Side-chain edits to a minibinder against a Rieske domain protein

The starting design is a 79-residue minibinder that lays two helices against a Rieske 2Fe-2S domain-containing protein from Acidobacteriota.

Target sequence: MPCERRTFLQVAACFTLSAAALGLNAADTAALPITEGDGQQSGNEVRYPIPPSDGVTIDRKVQVIIVRYQSHLYAFNLACPHENNVLKWLPKDGRFQCTKHDSQYTPVGVYTSGRATRNMDRLGVRRDGDTLVVELDKFYQSDKNSAGWAAAVVAL

Starting design: SEFEEEMKEMAKKMTITLKRLFYLKSKLKKLEKENKKKGSKKVKEKIKIYSNMFIAAAQKYLVMLPKFYKKGFDHFNNQ

Structure prediction before any mutation:
């Protein structure tokens, strides 16, 4: 299809204009700051204050990642789906990345490249007043329960 | 050629994702209109699920677009 320079530019322009028509911004993941989390665990639940703005919270004590992105809250296992290595957030790149391999994921846990075969695993979440409750016993793998994975979100 | 096949595959994936994005946007528009008229627990739950699906597809598309540009420019600027 885009075998000539002119055809390539025309196709690329169509893709760009389509993004604009959908209201998409090509750079909107770049500004998510990272903070340390210190959730209050009771049984299978960990409680956090709802973040006041978009960002990434990592609680290494309970190995949970909290993301607020565009008025949505997600919780992820800190372990990468590939070989259970630790995930890190790269603020300058706006992505999660495996610390041992090159598996990469968006702020909402969507696989983009690398050796992983699924999205980042999501944990169950619910809102209780001004707190986010992370349900450690509710674990969703995108390749085994795509509906559960998609529903593991709190809309604000 | 190898380049041509790779660009065709990238364009195919982007097109599929765009069709999904437009579908989800249309679906959300209808659900938001229904929610305004009579918001039910079922309608609000569907909005949550479809909104998250839209965000996920949008993120995938926004990663593919600059890669598509880079692959094309790298090829034609090396000609």
């Amino acid at each position: 299809m885009p075998c000539e320079r002119r055809t390539f530019l025309q196709v690329a322009a169509c893709f760009t204009l389509s993004a604009a028509a959908l209201g998409l911004n090509a750079a909107d993941t770049a500004a998510l700051p990272i903070t340390e989390g210190d959730g209050q665990q009771s049984g299978n639940e960990v409680r956090y204050p709802i973040p006041p703005s978009d960002g990434v919270t990592i609680d290494r004590k309970v190995q949970v990642i909290i993301v607020r992105y565009q008025s949505h809250l997600y919780a992820f296992n800190l372990a990468c789906p590939h070989e259970n290595n630790v995930l890190k957030w790269l603020p300058k790149d706006g992505r999660f990345q495996c610390t041992k391999h090159d598996s990469q994921y968006t702020p909402v846990g969507v696989y983009t490249s690398g050796r992983a075969t699924r999205n980042m695993d999501r944990l169950g979440v619910r809102r209780d007043g001004d707190t986010l409750v992370v349900e450690l016993d509710k674990f969703y793998q995108s390749d085994k329960n795509s509906a559960g994975w998609a529903a593991a979100v709190v809309a604000l | 050629s190898e380049f041509e096949e790779e660009m065709k595959e990238m364009a195919k994936k982007m097109t599929i994702t765009l069709k999904r994005l437009f579908y989800l946007k249309s679906k959300l528009k209808k659900l938001e209109k229904e929610n305004k008229k009579k918001g039910s627990k079922k309608v609000k739950e569907k909005i949550k699920i479809y909104s998250n699906m839209f965000i996920a597809a949008a993120q995938k598309y926004l990663v593919m677009l600059p890669k598509f540009y880079k692959k094309g420019f790298d090829h034609f600027n090396n000609q």

The binder's first helix follows the target's largely nonpolar N-terminal stretch, from Met1 to Leu22. The second begins near target Ala150 to Ala155, passes the target loop from Thr106 to Thr112, and returns along the N-terminal stretch with a row of aromatic side chains. All structures and effects on binding described here are a prediction model's plausible guesses, not measurements. Each mutant is made from the running best, initially this design, and is compared with it.

The first mutant changes isoleucine 49, which rests on target Ala151, to serine, and phenylalanine 54, which rests on target Leu24, to tyrosine. What the pair produces is unaltered predicted binding, and neither edit is kept. Tyr54 adds a hydrogen bond to the backbone of target Leu22, but Ser49 makes no lasting contact and binder Asn52 loses its bond to target Arg122. Gain and loss may cancel.

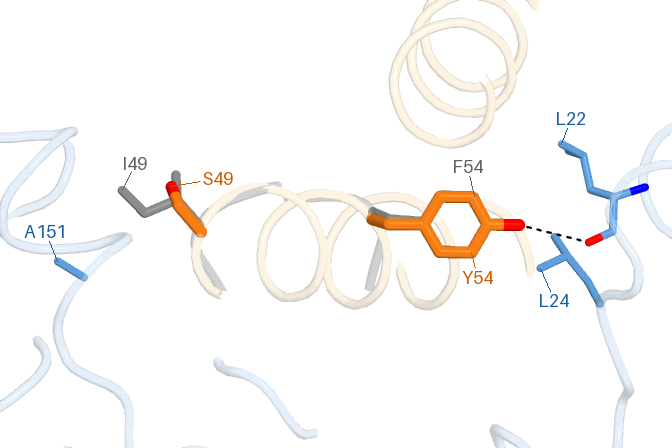
Phenylalanine 54 to tyrosine and isoleucine 49 to serine, with old side chains gray, new ones orange, and target Leu22, Leu24 and Ala151 blue. These views use one predicted model apiece and draw its polar contacts as dashes; the text follows the consensus of the predictions, so the two can differ.

The next mutant combines threonine 15 to tryptophan with phenylalanine 76 to aspartate. The threonine grazes target Phe15, while the phenylalanine covers target Cys3, Glu4, Arg5 and Phe8. What these edits do, in the model, is leave binding as it was, so both are set aside. Asp76 lets go of the target, and the first helix loses contacts at the target's N-terminus. Trp15 settles against target Phe15, perhaps compensating.

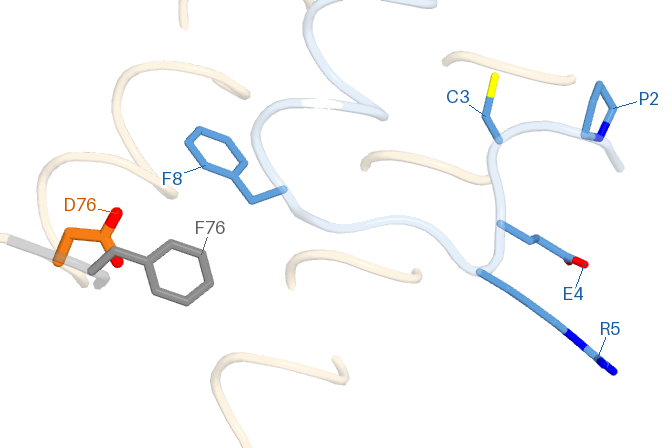
Phenylalanine 76 to aspartate, with target Pro2 to Arg5 and Phe8.

Lysine 8 to serine shortens a side chain lying against target Met1. In the presence of this edit, predicted binding appears unaffected, and the lysine stays. Ser8 only brushes the methionine, suggesting that this contact contributes little.

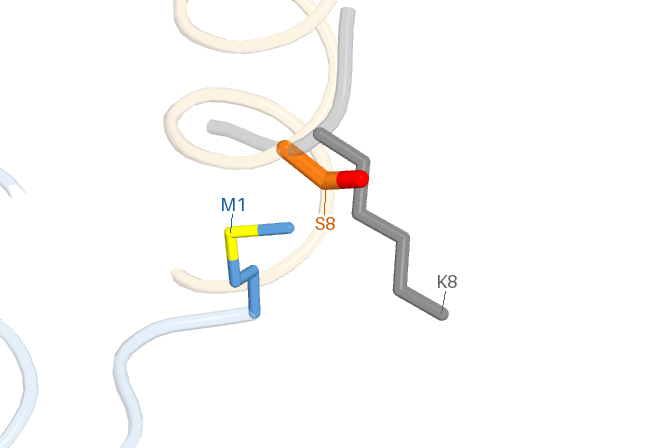
Lysine 8 to serine, beside target Met1.

Phenylalanine 73 to tyrosine adds a hydroxyl to a ring that meets target Phe8 and Leu9. There is reason to expect that this makes binding neither stronger nor weaker, and the running best stands. Tyr73 keeps both partners, so the shared ring probably does the work.

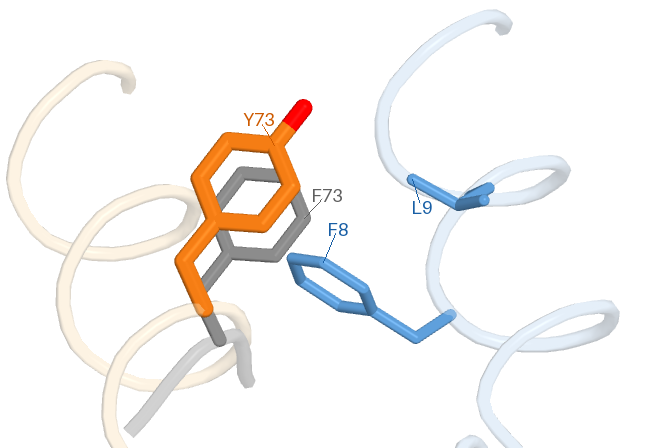
Phenylalanine 73 to tyrosine, with target Phe8 and Leu9.

Glutamate 4 to alanine trims a binder residue in contact with target Cys3. As far as modelled binding goes, the edit is neutral and is not retained. Ala4 hardly reaches the cysteine, and binder Lys8 leaves target Met1, again implying that this edge matters little.

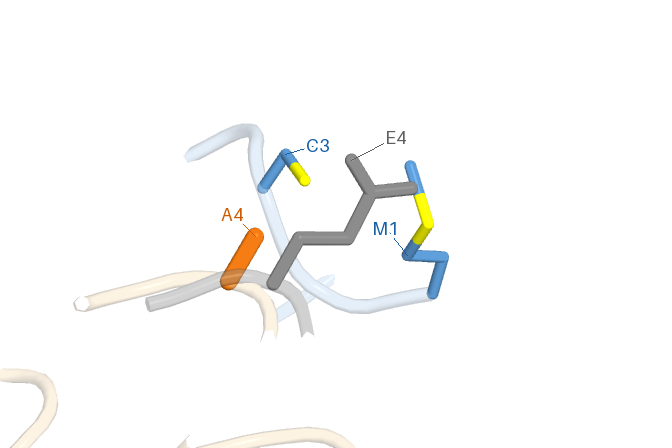
Glutamate 4 to alanine, with target Met1 and Cys3.

Phenylalanine 3 to histidine replaces a ring that just skims target Pro2. What this produces is unchanged computed binding, so the phenylalanine remains. His3 has no persistent partner, but there was presumably little to lose.

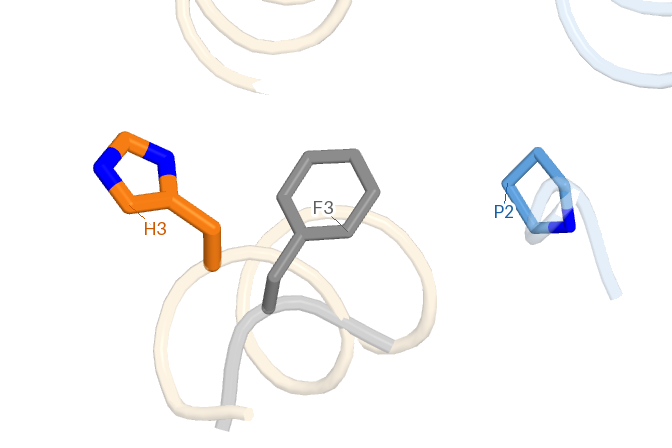
Phenylalanine 3 to histidine, near target Pro2.

Tyrosine 69 to tryptophan enlarges a binder residue that sits on target Ala12 and hydrogen-bonds to its backbone and to target Thr16. What the edit is predicted to do is leave binding where it was, and it is dropped. Trp69 gives up the backbone bond, keeps the other contacts and reaches target Phe8, apparently an even trade.

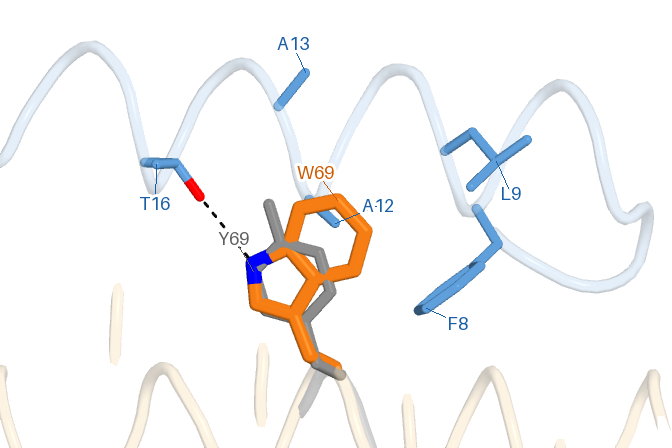
Tyrosine 69 to tryptophan, with target Phe8, Leu9, Ala12, Ala13 and Thr16.

Another mutant joins asparagine 52 to serine with alanine 56 to leucine. The asparagine touches target Val153 and hydrogen-bonds to target Tyr74, Arg122 and the Ala150 backbone, while the alanine lies at the fringe of target Val108 and Val110. With these edits present, predicted binding appears enhanced, and this becomes the running best. Ser52 stays against Val153 and bonds through its backbone to target His72. Leu56 meets target Trp149, and binder Lys67 gains a bond to the backbone of target Thr112. The helix may sit differently, but this mutant alone cannot show which edit helps.

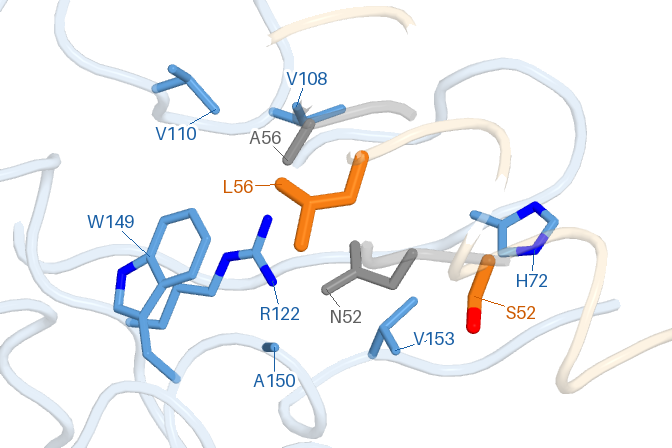
Asparagine 52 to serine and alanine 56 to leucine, with target His72, Val108, Val110, Arg122, Trp149, Ala150 and Val153.

Phenylalanine 22 to tyrosine alters a ring that leans on target Leu22. Binding can be expected to be neither stronger nor weaker, and the edit is not carried forward. Tyr22 makes the same contact, its hydroxyl seemingly finding no partner on the target.

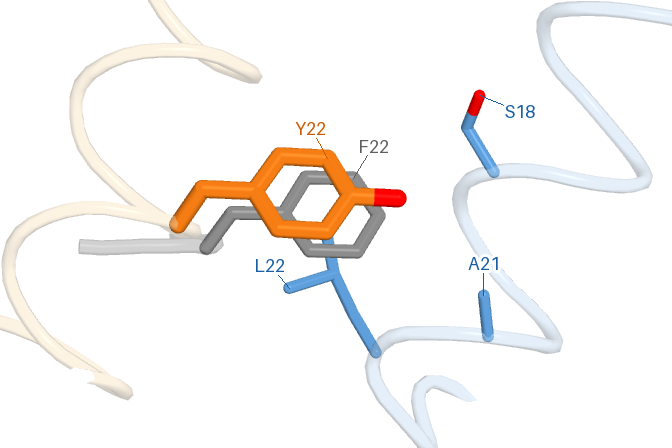
Phenylalanine 22 to tyrosine, with target Ser18, Ala21 and Leu22.

Tyrosine 61 to phenylalanine comes together with phenylalanine 76 to tryptophan. The tyrosine lies against target Phe15 and Ala19 and bonds to the Phe15 backbone, while Phe76 covers target Cys3 to Arg5 and Phe8. As far as predicted binding goes, the pair is neutral, and neither is kept. Phe61 loses the hydrogen bond but preserves the ring contacts, and Trp76 still meets target Glu4, Arg5 and Phe8. The hydroxyl at position 61 therefore looks dispensable, unless the tryptophan masks its loss.

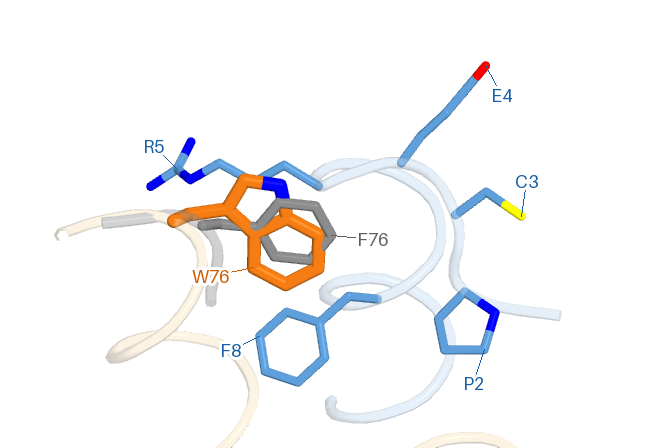
Phenylalanine 76 to tryptophan, with target Pro2 to Arg5 and Phe8.

Alanine 58 to glycine removes a methyl group that touches target Leu24. What this produces in the model is unaltered binding, and the alanine stays. Gly58 scarcely reaches the leucine, a small loss perhaps offset as binder Phe54 picks up target Leu22.

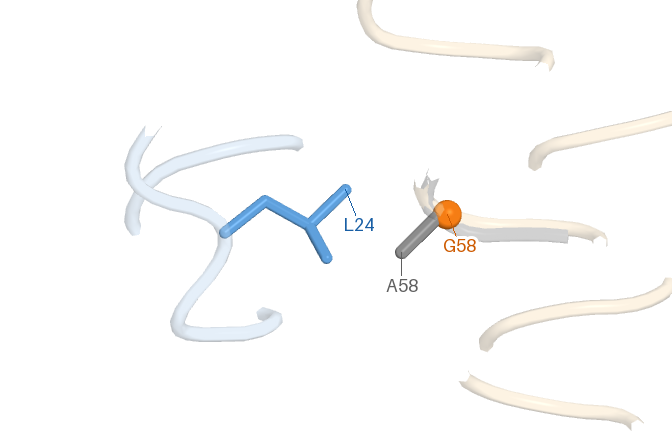
Alanine 58 to glycine, beside target Leu24.

Leucine 56 to alanine removes the side chain resting on target Trp149 and restores the starting residue. What the reversal does is boost predicted binding, giving a new running best. Ala56 only grazes target Val108, Val110 and Trp149, but binder Ile49 regains target Ala151, and binder Lys48 returns to target Val153 and bonds to its backbone. A small residue probably lets this end of the helix seat better. Ser52 is now the sole difference from the start, so the earlier gain can be credited to it, although the contacts do not explain why it outdoes the well-bonded asparagine.

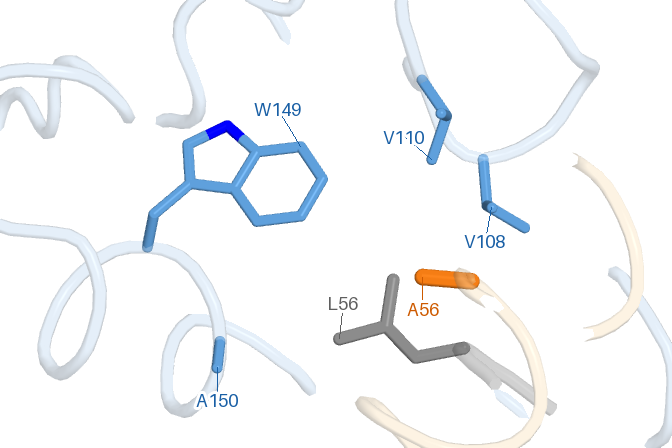
Leucine 56 to alanine, with target Val108, Val110, Trp149 and Ala150.

Alanine 56 to tryptophan puts a large ring in place of that lightly engaged methyl group. In its presence, modelled binding appears greatly diminished, and the edit is rejected. Trp56 contacts target Val110, while binder Ser52 exchanges its bond to the backbone of target Ala150 for one to target Tyr74. Since alanine outperforms both leucine and tryptophan, bulk here probably displaces the helix even as it adds contact.

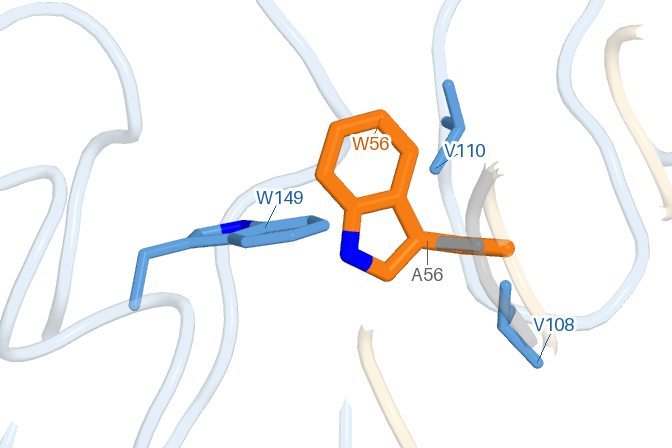
Alanine 56 to tryptophan, with target Val108, Val110 and Trp149.

Lysine 25 to aspartate is paired with lysine 48 to tryptophan. Lys25 lies along target Leu22 and bonds to the backbone of target Ala21. Lys48 lies along target Val153 and Ala155 and bonds to the Val153 backbone. There is reason to expect that the pair makes binding much weaker, so both lysines stay. The new residues keep the side-by-side contacts, and Trp48 adds target Val154, but the hydrogen bonds vanish. Lysine is a long, flexible donor suited to backbone carbonyls, whereas aspartate cannot donate and tryptophan is rigid. This may explain the loss, though neither edit can be singled out.

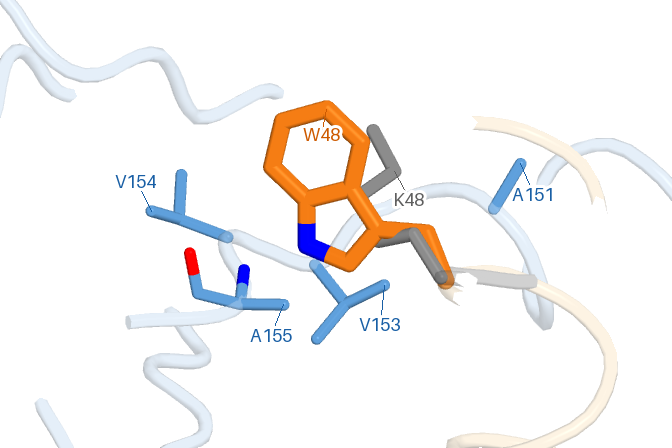
Lysine 48 to tryptophan, with target Ala151, Val153, Val154 and Ala155.

Asparagine 77 to aspartate puts a charge on a residue hydrogen-bonded to target Arg5. As far as computed binding goes, the edit is neutral and is left behind. Asp77 forms a salt bridge with the arginine, but binder Lys48 loses its bond to target Val153 and its contact with target Ala155, which may cancel any benefit.

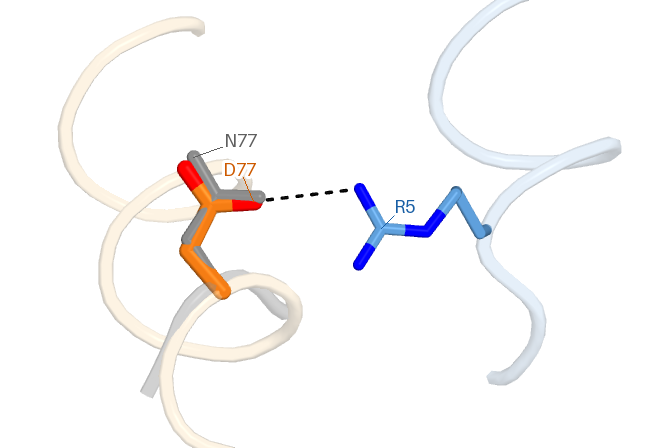
Asparagine 77 to aspartate, beside target Arg5.

Alanine 58 to valine and phenylalanine 76 to arginine change, respectively, the methyl on target Leu24 and the ring over target Cys3 to Arg5 and Phe8. What they produce is weaker predicted binding, and both are discarded. Val58 keeps its partner, while Arg76 touches only target Phe8 and Leu9. The first helix loses contacts with target Pro2 and Cys3, and binder Lys25 its bond to target Ala21. Arginine may be unwelcome near target Arg5, or the branched valine may crowd its site, but the two effects cannot be separated.

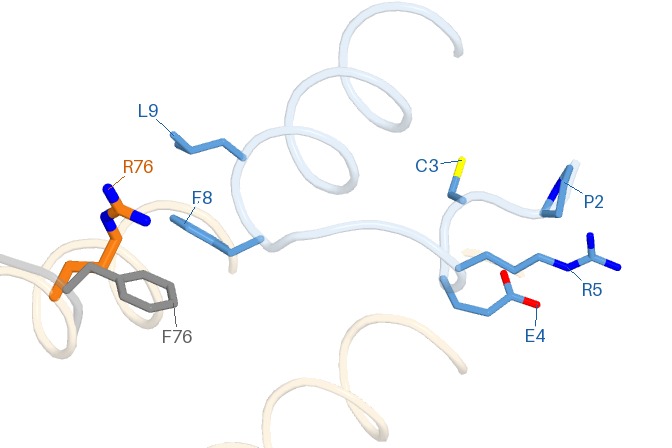
Phenylalanine 76 to arginine, with target Pro2 to Arg5, Phe8 and Leu9.

Tyrosine 61 to lysine replaces the residue that spans target Phe15 and Ala19 and bonds to the Phe15 backbone. What this does is sharply reduce predicted binding, so the tyrosine remains. Lys61 holds only Ala19, binder Leu62 leaves target Leu24, and binder Gln59 loses its bond to the backbone of target Val108. Because the mutant with phenylalanine here is tolerated, the likely cause is the exchange of a ring for a charge on a nonpolar surface.

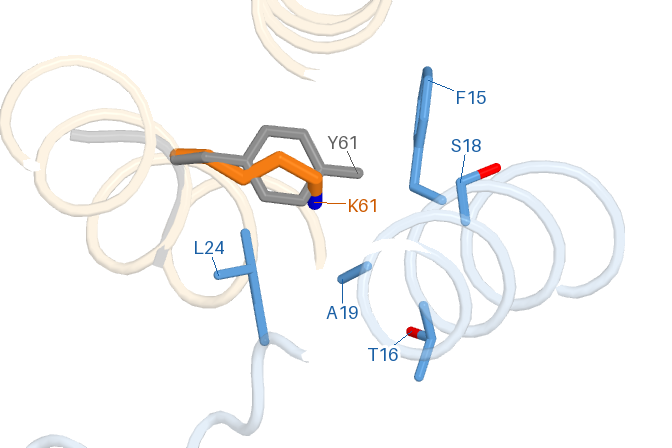
Tyrosine 61 to lysine, with target Phe15, Thr16, Ser18, Ala19 and Leu24.

Lysine 60 to leucine changes a residue in glancing contact with target Val110. In the presence of this edit, predicted binding appears enhanced, and it is carried forward. Leu60 nestles against the valine and binder Leu18 regains target Phe15, although binder Gln59 leaves target Tyr69 and binder Asn77 loses its bond to target Arg5. A nonpolar side chain probably suits the valine better than a charged one.

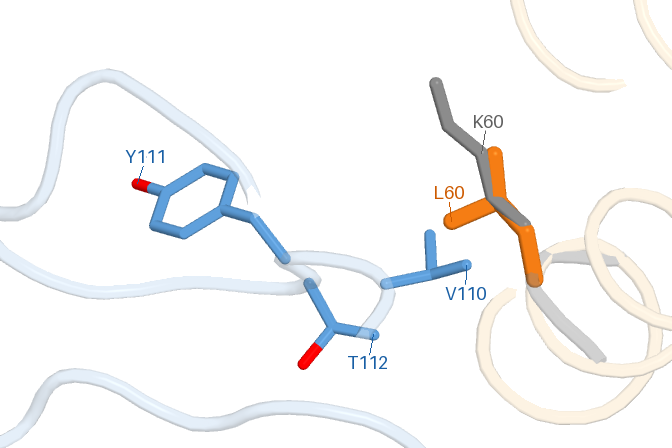
Lysine 60 to leucine, with target Val110, Tyr111 and Thr112.

This mutant is the overall best. It differs from the start only by asparagine 52 to serine and lysine 60 to leucine, yet is predicted to bind far better, with a confidently modelled interface.

Final design: SEFEEEMKEMAKKMTITLKRLFYLKSKLKKLEKENKKKGSKKVKEKIKIYSSMFIAAAQLYLVMLPKFYKKGFDHFNNQ

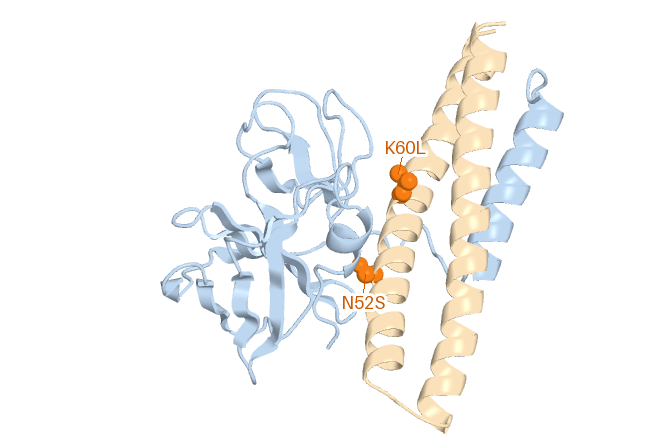
The final complex, with the target pale blue, the binder pale orange, and the changed side chains Ser52 and Leu60 as orange spheres.

The predictions favor a binder that covers the target's N-terminal stretch with nonpolar side chains. Binder Tyr61, Phe68, Tyr69, Phe73 and Phe76 supply rings around target Phe8, Ala12 and Phe15, supported by Met14, Leu18, Leu21 and Phe22 of the first helix, though several of these positions go untested. Position 61 appears to need its ring more than its hydroxyl. Elsewhere on the binder, the predictions favor serine at 52 near target Ala150, a small alanine at 56, and leucine at 60 against target Val110. Binder lysines 25 and 48 are best left to bond with the target backbone.

The changes to avoid, on the same computed evidence, are bulk at 56, lysine at 61, aspartate at 25 together with tryptophan at 48, and valine at 58 together with arginine at 76. Swapping one aromatic ring for another, editing the binder's N-terminal edge or adding a salt bridge to target Arg5 brings no predicted gain.